Interviewer: This site on a DUF2188 domain-containing protein from Rhodanobacteraceae sets hydrophobic side chains beside acidic and basic ones. How does an antibody Fv cover the greasy part while accommodating the charges?

Target: MVIYSLRQSPDGDWSIRRDSATLFSQLRLGPAIQLAREAARDEHTRSGRSTCVEMPGPSSTIRLAQYARPGMPIESAVA

Starting design: VH: QVQLVQSGAEVKKPGASVKVSCKAFGYNFDISLVHWVRQAPGQGLEWVGWILPLVGKTNYAQKFQGRVTMTRDTSISTAYMELSRLRSDDTAVYYCARSRLLNPFLKIWGQGTMVTVSS VL: DIQMTQSPSSVSASVGDRVTIACRASESISDDLNWYQQRPGKAPQLLIYAASRLQSGVPSRFSGSGSGTDFTLTINSLQPEDFATYYCQQSNLKTATFGGGTKLEIK

The two are predicted to dock like this:
Amino acid sequence: MVIYSLRQSPDGDWSIRRDSATLFSQLRLGPAIQLAREAARDEHTRSGRSTCVEMPGPSSTIRLAQYARPGMPIESAVA
Amino acid sequence: QVQLVQSGAEVKKPGASVKVSCKAFGYNFDISLVHWVRQAPGQGLEWVGWILPLVGKTNYAQKFQGRVTMTRDTSISTAYMELSRLRSDDTAVYYCARSRLLNPFLKIWGQGTMVTVSS
Amino acid sequence: DIQMTQSPSSVSASVGDRVTIACRASESISDDLNWYQQRPGKAPQLLIYAASRLQSGVPSRFSGSGSGTDFTLTINSLQPEDFATYYCQQSNLKTATFGGGTKLEIK
């Protein structure tokens, strides 16, 4: 499972991480969610690997999206 | 249906600036990258940079840092590339191309915009 | 800064030949490598992505291989329409650097 994590900086802006790599930073939360979901969907479509989007919640991690349907790339389904 | 349509050819003098436009049709412009790639006559492809329209963030090839500015207007699904302090070796066809957000491969290309810089 | 070195810069071949084009990255790029075909006066067209995956509609005589730093495009049994210029491209989240190109000419 590849995890896209939303992290909030001390300054209150958001970043998107894939494993240990920061992909985008200095985002508002809304755009951060939109981009992380697109990134996770895109990786799942290309690689077939399961992907998800997570962010910290008050007591546990919140899963915002998951892409785990094996076999069919999204590009071929759009056609 | 999915396509990128670029502005017309430009002729400029050295030292001037040029701004090329790229209008997107048939996909979600905001969450895809728009890349700019140029090709001088008889030469290879050269990546200039990309813009992410949703947030306006950019990344430029090191060679173009300080001379290129990429912008967009999401209300009309249009990306722009401006190159300043033009030199004769900036003469090239400038393409815009769309990629998805990650591991960008450039599947959809504009028709190209010829920019000629002559003294 | 990832630099892409493509070889040879040109190759002459005949219809039916097998041609191999190499691309080397200055640092490991995993499988983040794409191949494009460009005919004169046209925009490039995607052939292969993720090092080895054929784009929809691309004939099976095209194949890609490699990972890390060394990548290969192979064209089995060249057809007349295959005479064009071929580019490799590294693509990651920050940059999308092209190789110098390989012109494939009819012998």

Designer: We can follow it edit by edit. All structures and binding effects here are computed, not measured. H: and L: mark the binder's heavy and light chains, target residues have no prefix, and numbering is sequential along each chain.

Interviewer: The first round tries K to L at position H:57, N to D at H:103 and L to W at L:93. What happens?

Designer: Predicted affinity decreases sharply. Originally, H:K57 hydrogen-bonds to the S25 backbone and touches L27, H:N103 meets R46, and L:L93 meets L23. The variant has no reliable pose to show why it suffers, and the start remains the running best.

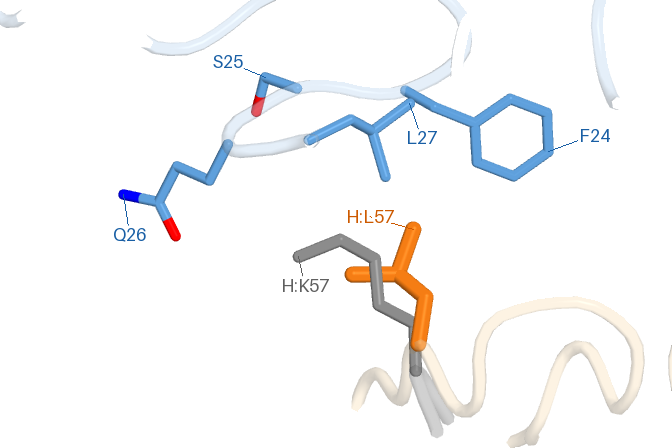
K to L at H:57 near S25 and L27, with the old side chain gray, the new orange and target residues blue. Dashes in these pictures mark polar contacts in a single prediction; the text follows the consensus of the predictions, so the two can differ.

Interviewer: What about V to T at position H:55 with R to Q at L:53?

Designer: Again, predicted affinity decreases steeply. H:V55 rests against L27 and P31, while L:R53 bonds to the R46 backbone. A hydroxyl may suit that nonpolar patch poorly, but the new contacts are uncertain.

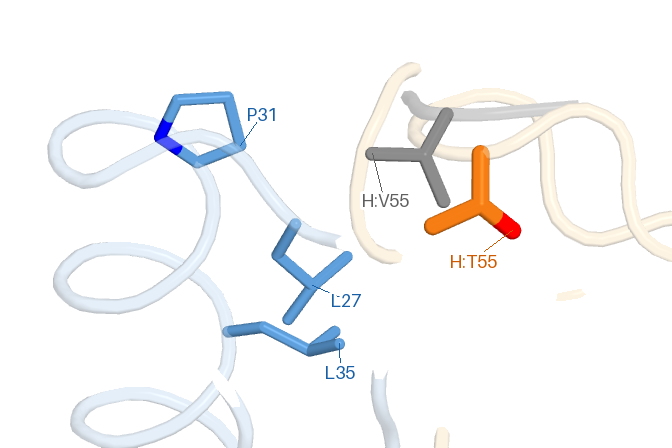
V to T at H:55, near L27, P31 and L35.

Interviewer: And I to T at position H:31, K to Q at H:57 and L to M at H:102?

Designer: Predicted affinity increases greatly, making this the running best. H:T31 adds L35 to its E38 contact, and H:Q57 keeps the S25 bond but leaves L27. H:M102 retains Y4 and A39, trading backbone hydrogen bonds with D42 and R46 for packing against L23 and D42. Flexible methionine may fit better, though no edit can claim the gain alone.

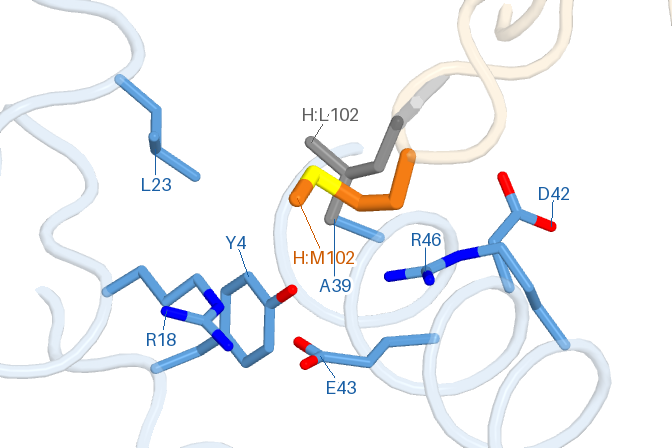
L to M at H:102, near Y4, L23, A39 and D42.

Interviewer: From there, T to R at position H:31, Q to G at H:57 and M to Y at H:102?

Designer: A large decrease in predicted affinity follows. H:R31 gains an E38 salt bridge, but glycine loses the S25 bond, and tyrosine leaves Y4, L23 and A39 for E43 and R49. The binder shifts and loses its P31 contacts, suggesting that new polar bonds fail to repay lost packing.

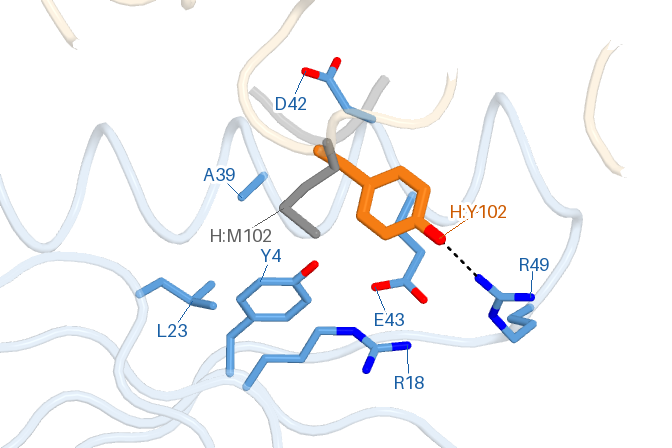
M to Y at H:102, near Y4, D42, E43 and R49.

Interviewer: How about V to W at position H:55, Q to N at H:57 and R to E at L:53?

Designer: Predicted affinity decreases markedly, with no trustworthy pose. Tryptophan might crowd L27 and P31, shorter asparagine might miss S25, and glutamate reverses a charge that only grazes R46.

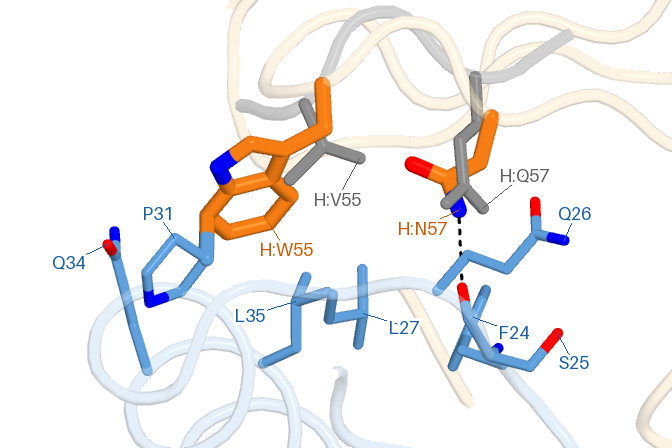
V to W at H:55 and Q to N at H:57, near S25, L27 and P31.

Interviewer: R to K at position H:100, with M to L at H:102?

Designer: That pair decreases predicted affinity. Lysine preserves the D42 salt bridge, but leucine loses its packing against D42, and H:L101 loses its backbone bond there. Weaker contact with that helix may be responsible.

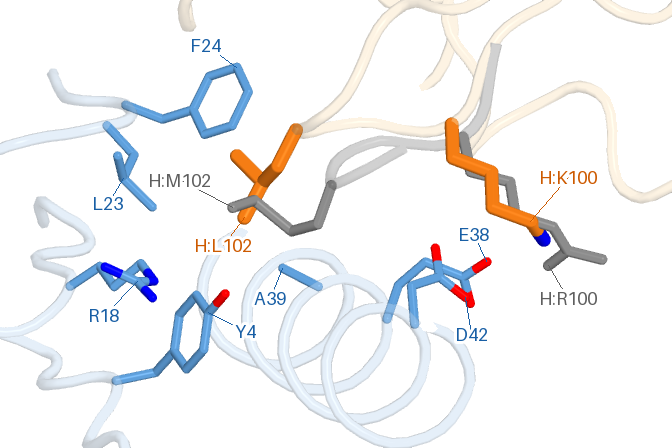
M to L at H:102 and R to K at H:100, near Y4, A39 and D42.

Interviewer: What of L to V at position H:54, L to T at H:101 and N to D at H:103?

Designer: Predicted affinity decreases heavily. H:L54 covers P31, Q34 and L35; H:L101 covers F24, L35, E38 and A39; H:N103 bonds to R46. Shrinking both leucines plausibly weakens the hydrophobic center, although the variant cannot be placed reliably.

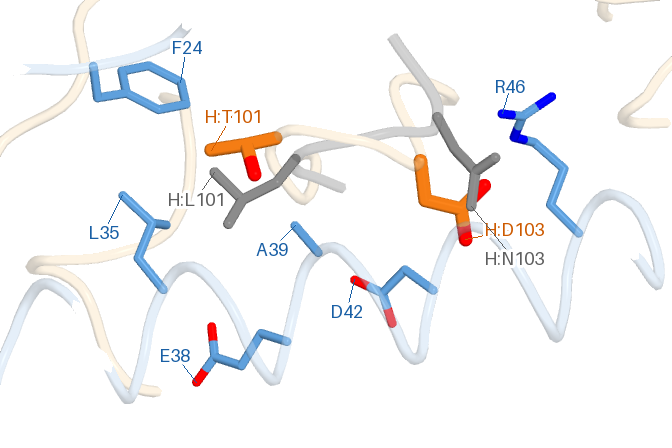
L to T at H:101 and N to D at H:103, near F24, L35 and R46.

Interviewer: Then L to I at position H:54, V to F at H:55 and N to S at H:103?

Designer: This round strongly decreases predicted affinity. Isoleucine loses L35 as phenylalanine gains it, and serine hydrogen-bonds to the D42 backbone instead of R46. H:Q57 loses its S25 bond and H:L101 leaves E38, so the edits may disturb their neighbors' fit.

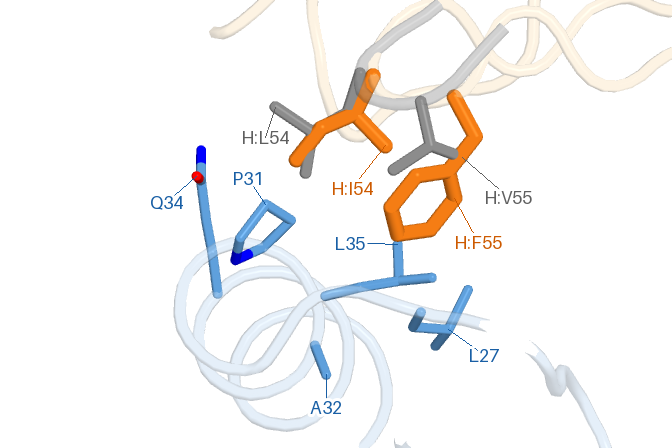
V to F at H:55 and L to I at H:54, near L27, P31 and L35.

Interviewer: And T to G at position H:31, L to K at H:54 and L to F at L:93?

Designer: Predicted affinity decreases sharply, and the pose is unresolved. Glycine removes a side chain touching L35 and E38, lysine may bring an unpaired charge beside P31 and L35, and phenylalanine adds bulk where leucine meets L23.

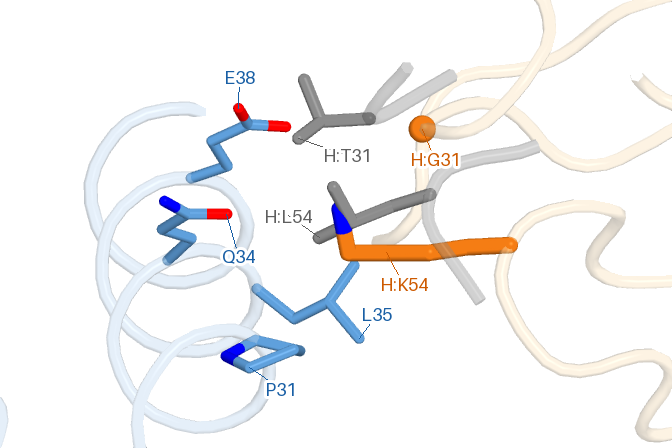
L to K at H:54 and T to G at H:31, near P31, L35 and E38.

Interviewer: What does V to I at position H:55 do with L to F at H:106?

Designer: Predicted affinity increases, and both edits join the running best. Isoleucine keeps L27 and exchanges P31 for L35, perhaps filling the nonpolar patch better. Neither residue at H:106 makes lasting target contact, so contacts cannot explain any contribution there.

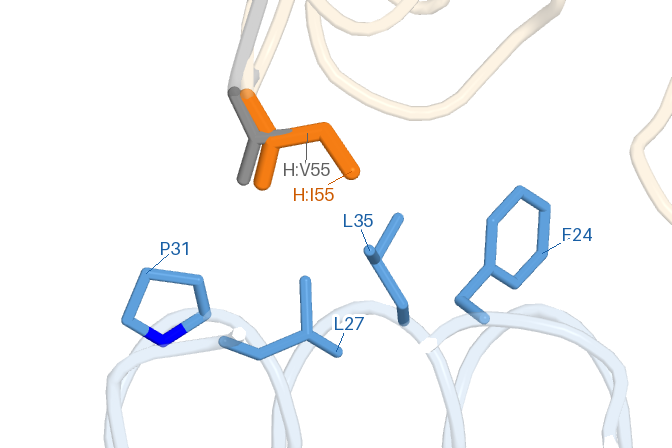
V to I at H:55, near L27, P31 and L35.

Interviewer: Next, R to Y at position H:100 and R to K at L:53?

Designer: The decrease in predicted affinity is large. Tyrosine still touches D42 but forfeits salt bridges to E38 and D42. L:K53 gains a bond to the R46 backbone, while H:Q57 trades S25 for F24. A bulky, uncharged ring may sit poorly beside those acids.

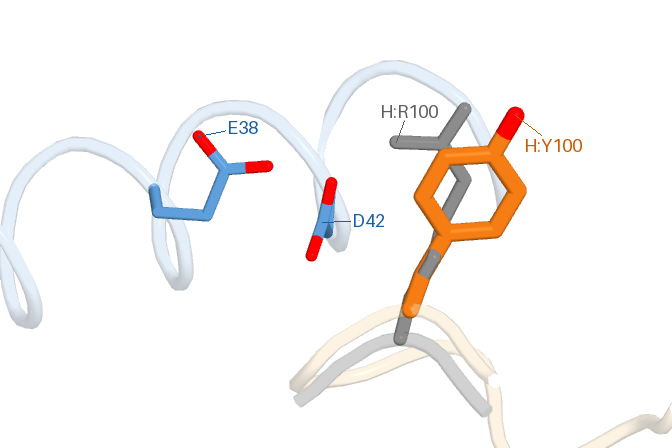
R to Y at H:100, near E38 and D42.

Interviewer: And R to G at position H:100, L to I at H:101 and R to K at L:53?

Designer: Together they increase predicted affinity and give a new running best. Glycine also forfeits the salt bridges, so those are dispensable here. H:I101 keeps leucine's contacts, L:K53 bonds to the R46 backbone, H:M102 trades L23 for E43, and H:N103 trades R46 for D42. The previous round shares L:K53, so the difference lies with glycine, isoleucine or both, perhaps letting the loop settle.

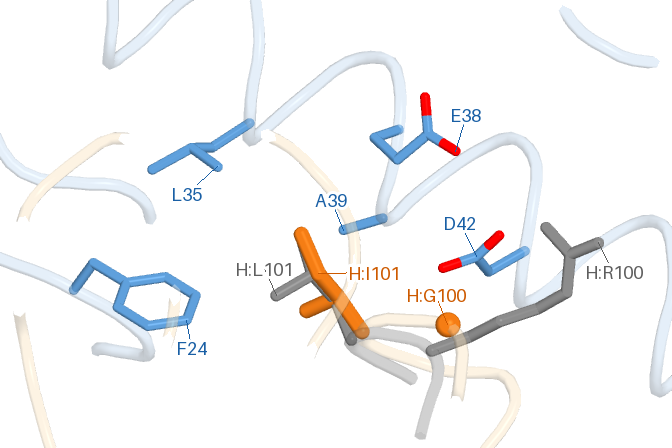
L to I at H:101 and R to G at H:100, near F24, L35 and D42.

Interviewer: How about L to K at position H:52, L to E at H:54 and I to L at H:55?

Designer: Predicted affinity decreases steeply. All three original residues touch L35, and between them they cover F24, L27 and P31. No dependable pose emerges, but burying two charges there would probably be costly.

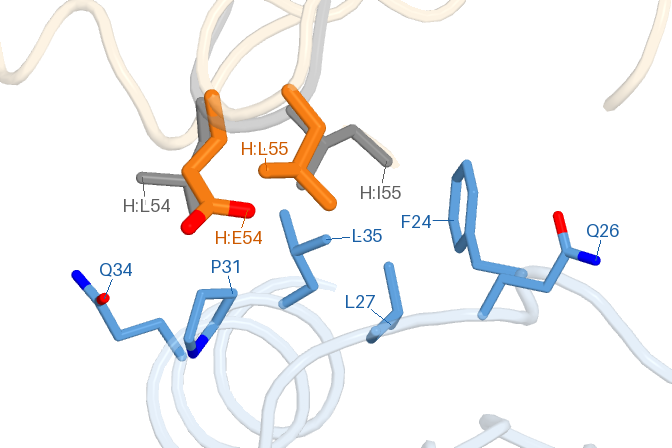
I to L at H:55 and L to E at H:54, laid onto the earlier pose near L27, P31 and L35.

Interviewer: T to I at position H:31, with A to P at L:50?

Designer: These greatly decrease predicted affinity. Isoleucine keeps the E38 contact, while proline loses alanine's faint touch on R46. L:D31 and L:D32 both lose salt bridges to R46, possibly because proline reshapes the nearby surface, though its effect is not isolated.

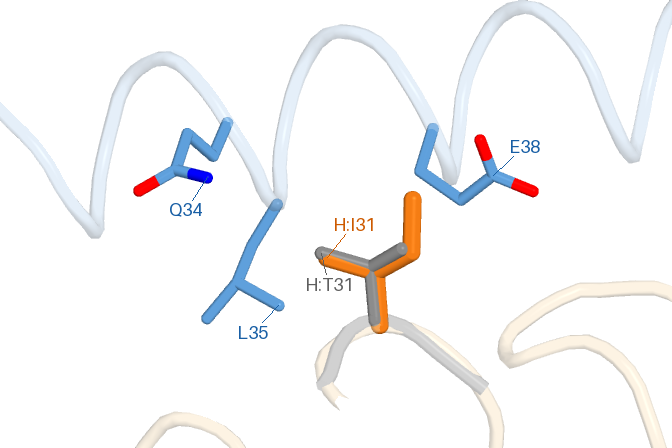
T to I at H:31, near Q34, L35 and E38.

Interviewer: What about D to K at position L:31, D to E at L:32 and K to Y at L:53?

Designer: Predicted affinity decreases. L:E32 preserves its salt bridge to R46, but L:K31 and L:Y53 lose their predecessors' bonds to that residue. Replacing an acid with lysine probably suits this positive site poorly.

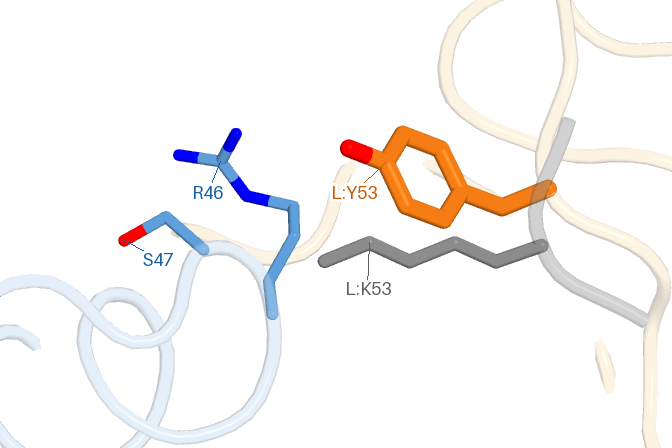
K to Y at L:53, near R46 and S47.

Interviewer: Which design is best overall?

Designer: The one from round twelve, with predicted affinity far above the start and a confidently modelled interface. It carries forward H:T31, H:I55, H:Q57, H:G100, H:I101, H:M102, H:F106 and L:K53.

Final design: VH: QVQLVQSGAEVKKPGASVKVSCKAFGYNFDTSLVHWVRQAPGQGLEWVGWILPLIGQTNYAQKFQGRVTMTRDTSISTAYMELSRLRSDDTAVYYCARSGIMNPFFKIWGQGTMVTVSS VL: DIQMTQSPSSVSASVGDRVTIACRASESISDDLNWYQQRPGKAPQLLIYAASKLQSGVPSRFSGSGSGTDFTLTINSLQPEDFATYYCQQSNLKTATFGGGTKLEIK

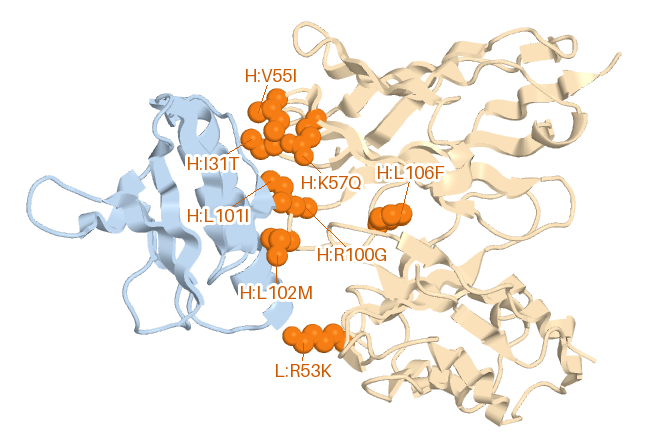
The final complex, with the target pale blue, the binder pale orange and side chains changed from the start as orange spheres.

Interviewer: So what does this target want from a binder?

Designer: The predictions favor medium-sized aliphatic side chains at H:52, H:54, H:55 and H:101 over F24, L27, P31 and L35, with L:L93 beside L23. They favor methionine at H:102 against Y4 and A39, backbone bonds to D42, small polar H:T31 by E38, and glycine at H:100 when paired with H:I101. Around R46, they favor acids at L:31 and L:32 and a hydrogen-bond donor at L:53. Because the edits come in groups, each preference is an inference. On that basis, avoid charges on the hydrophobic patch, aromatic rings at H:55, H:100 or H:102, and edits that break the salt bridges to R46.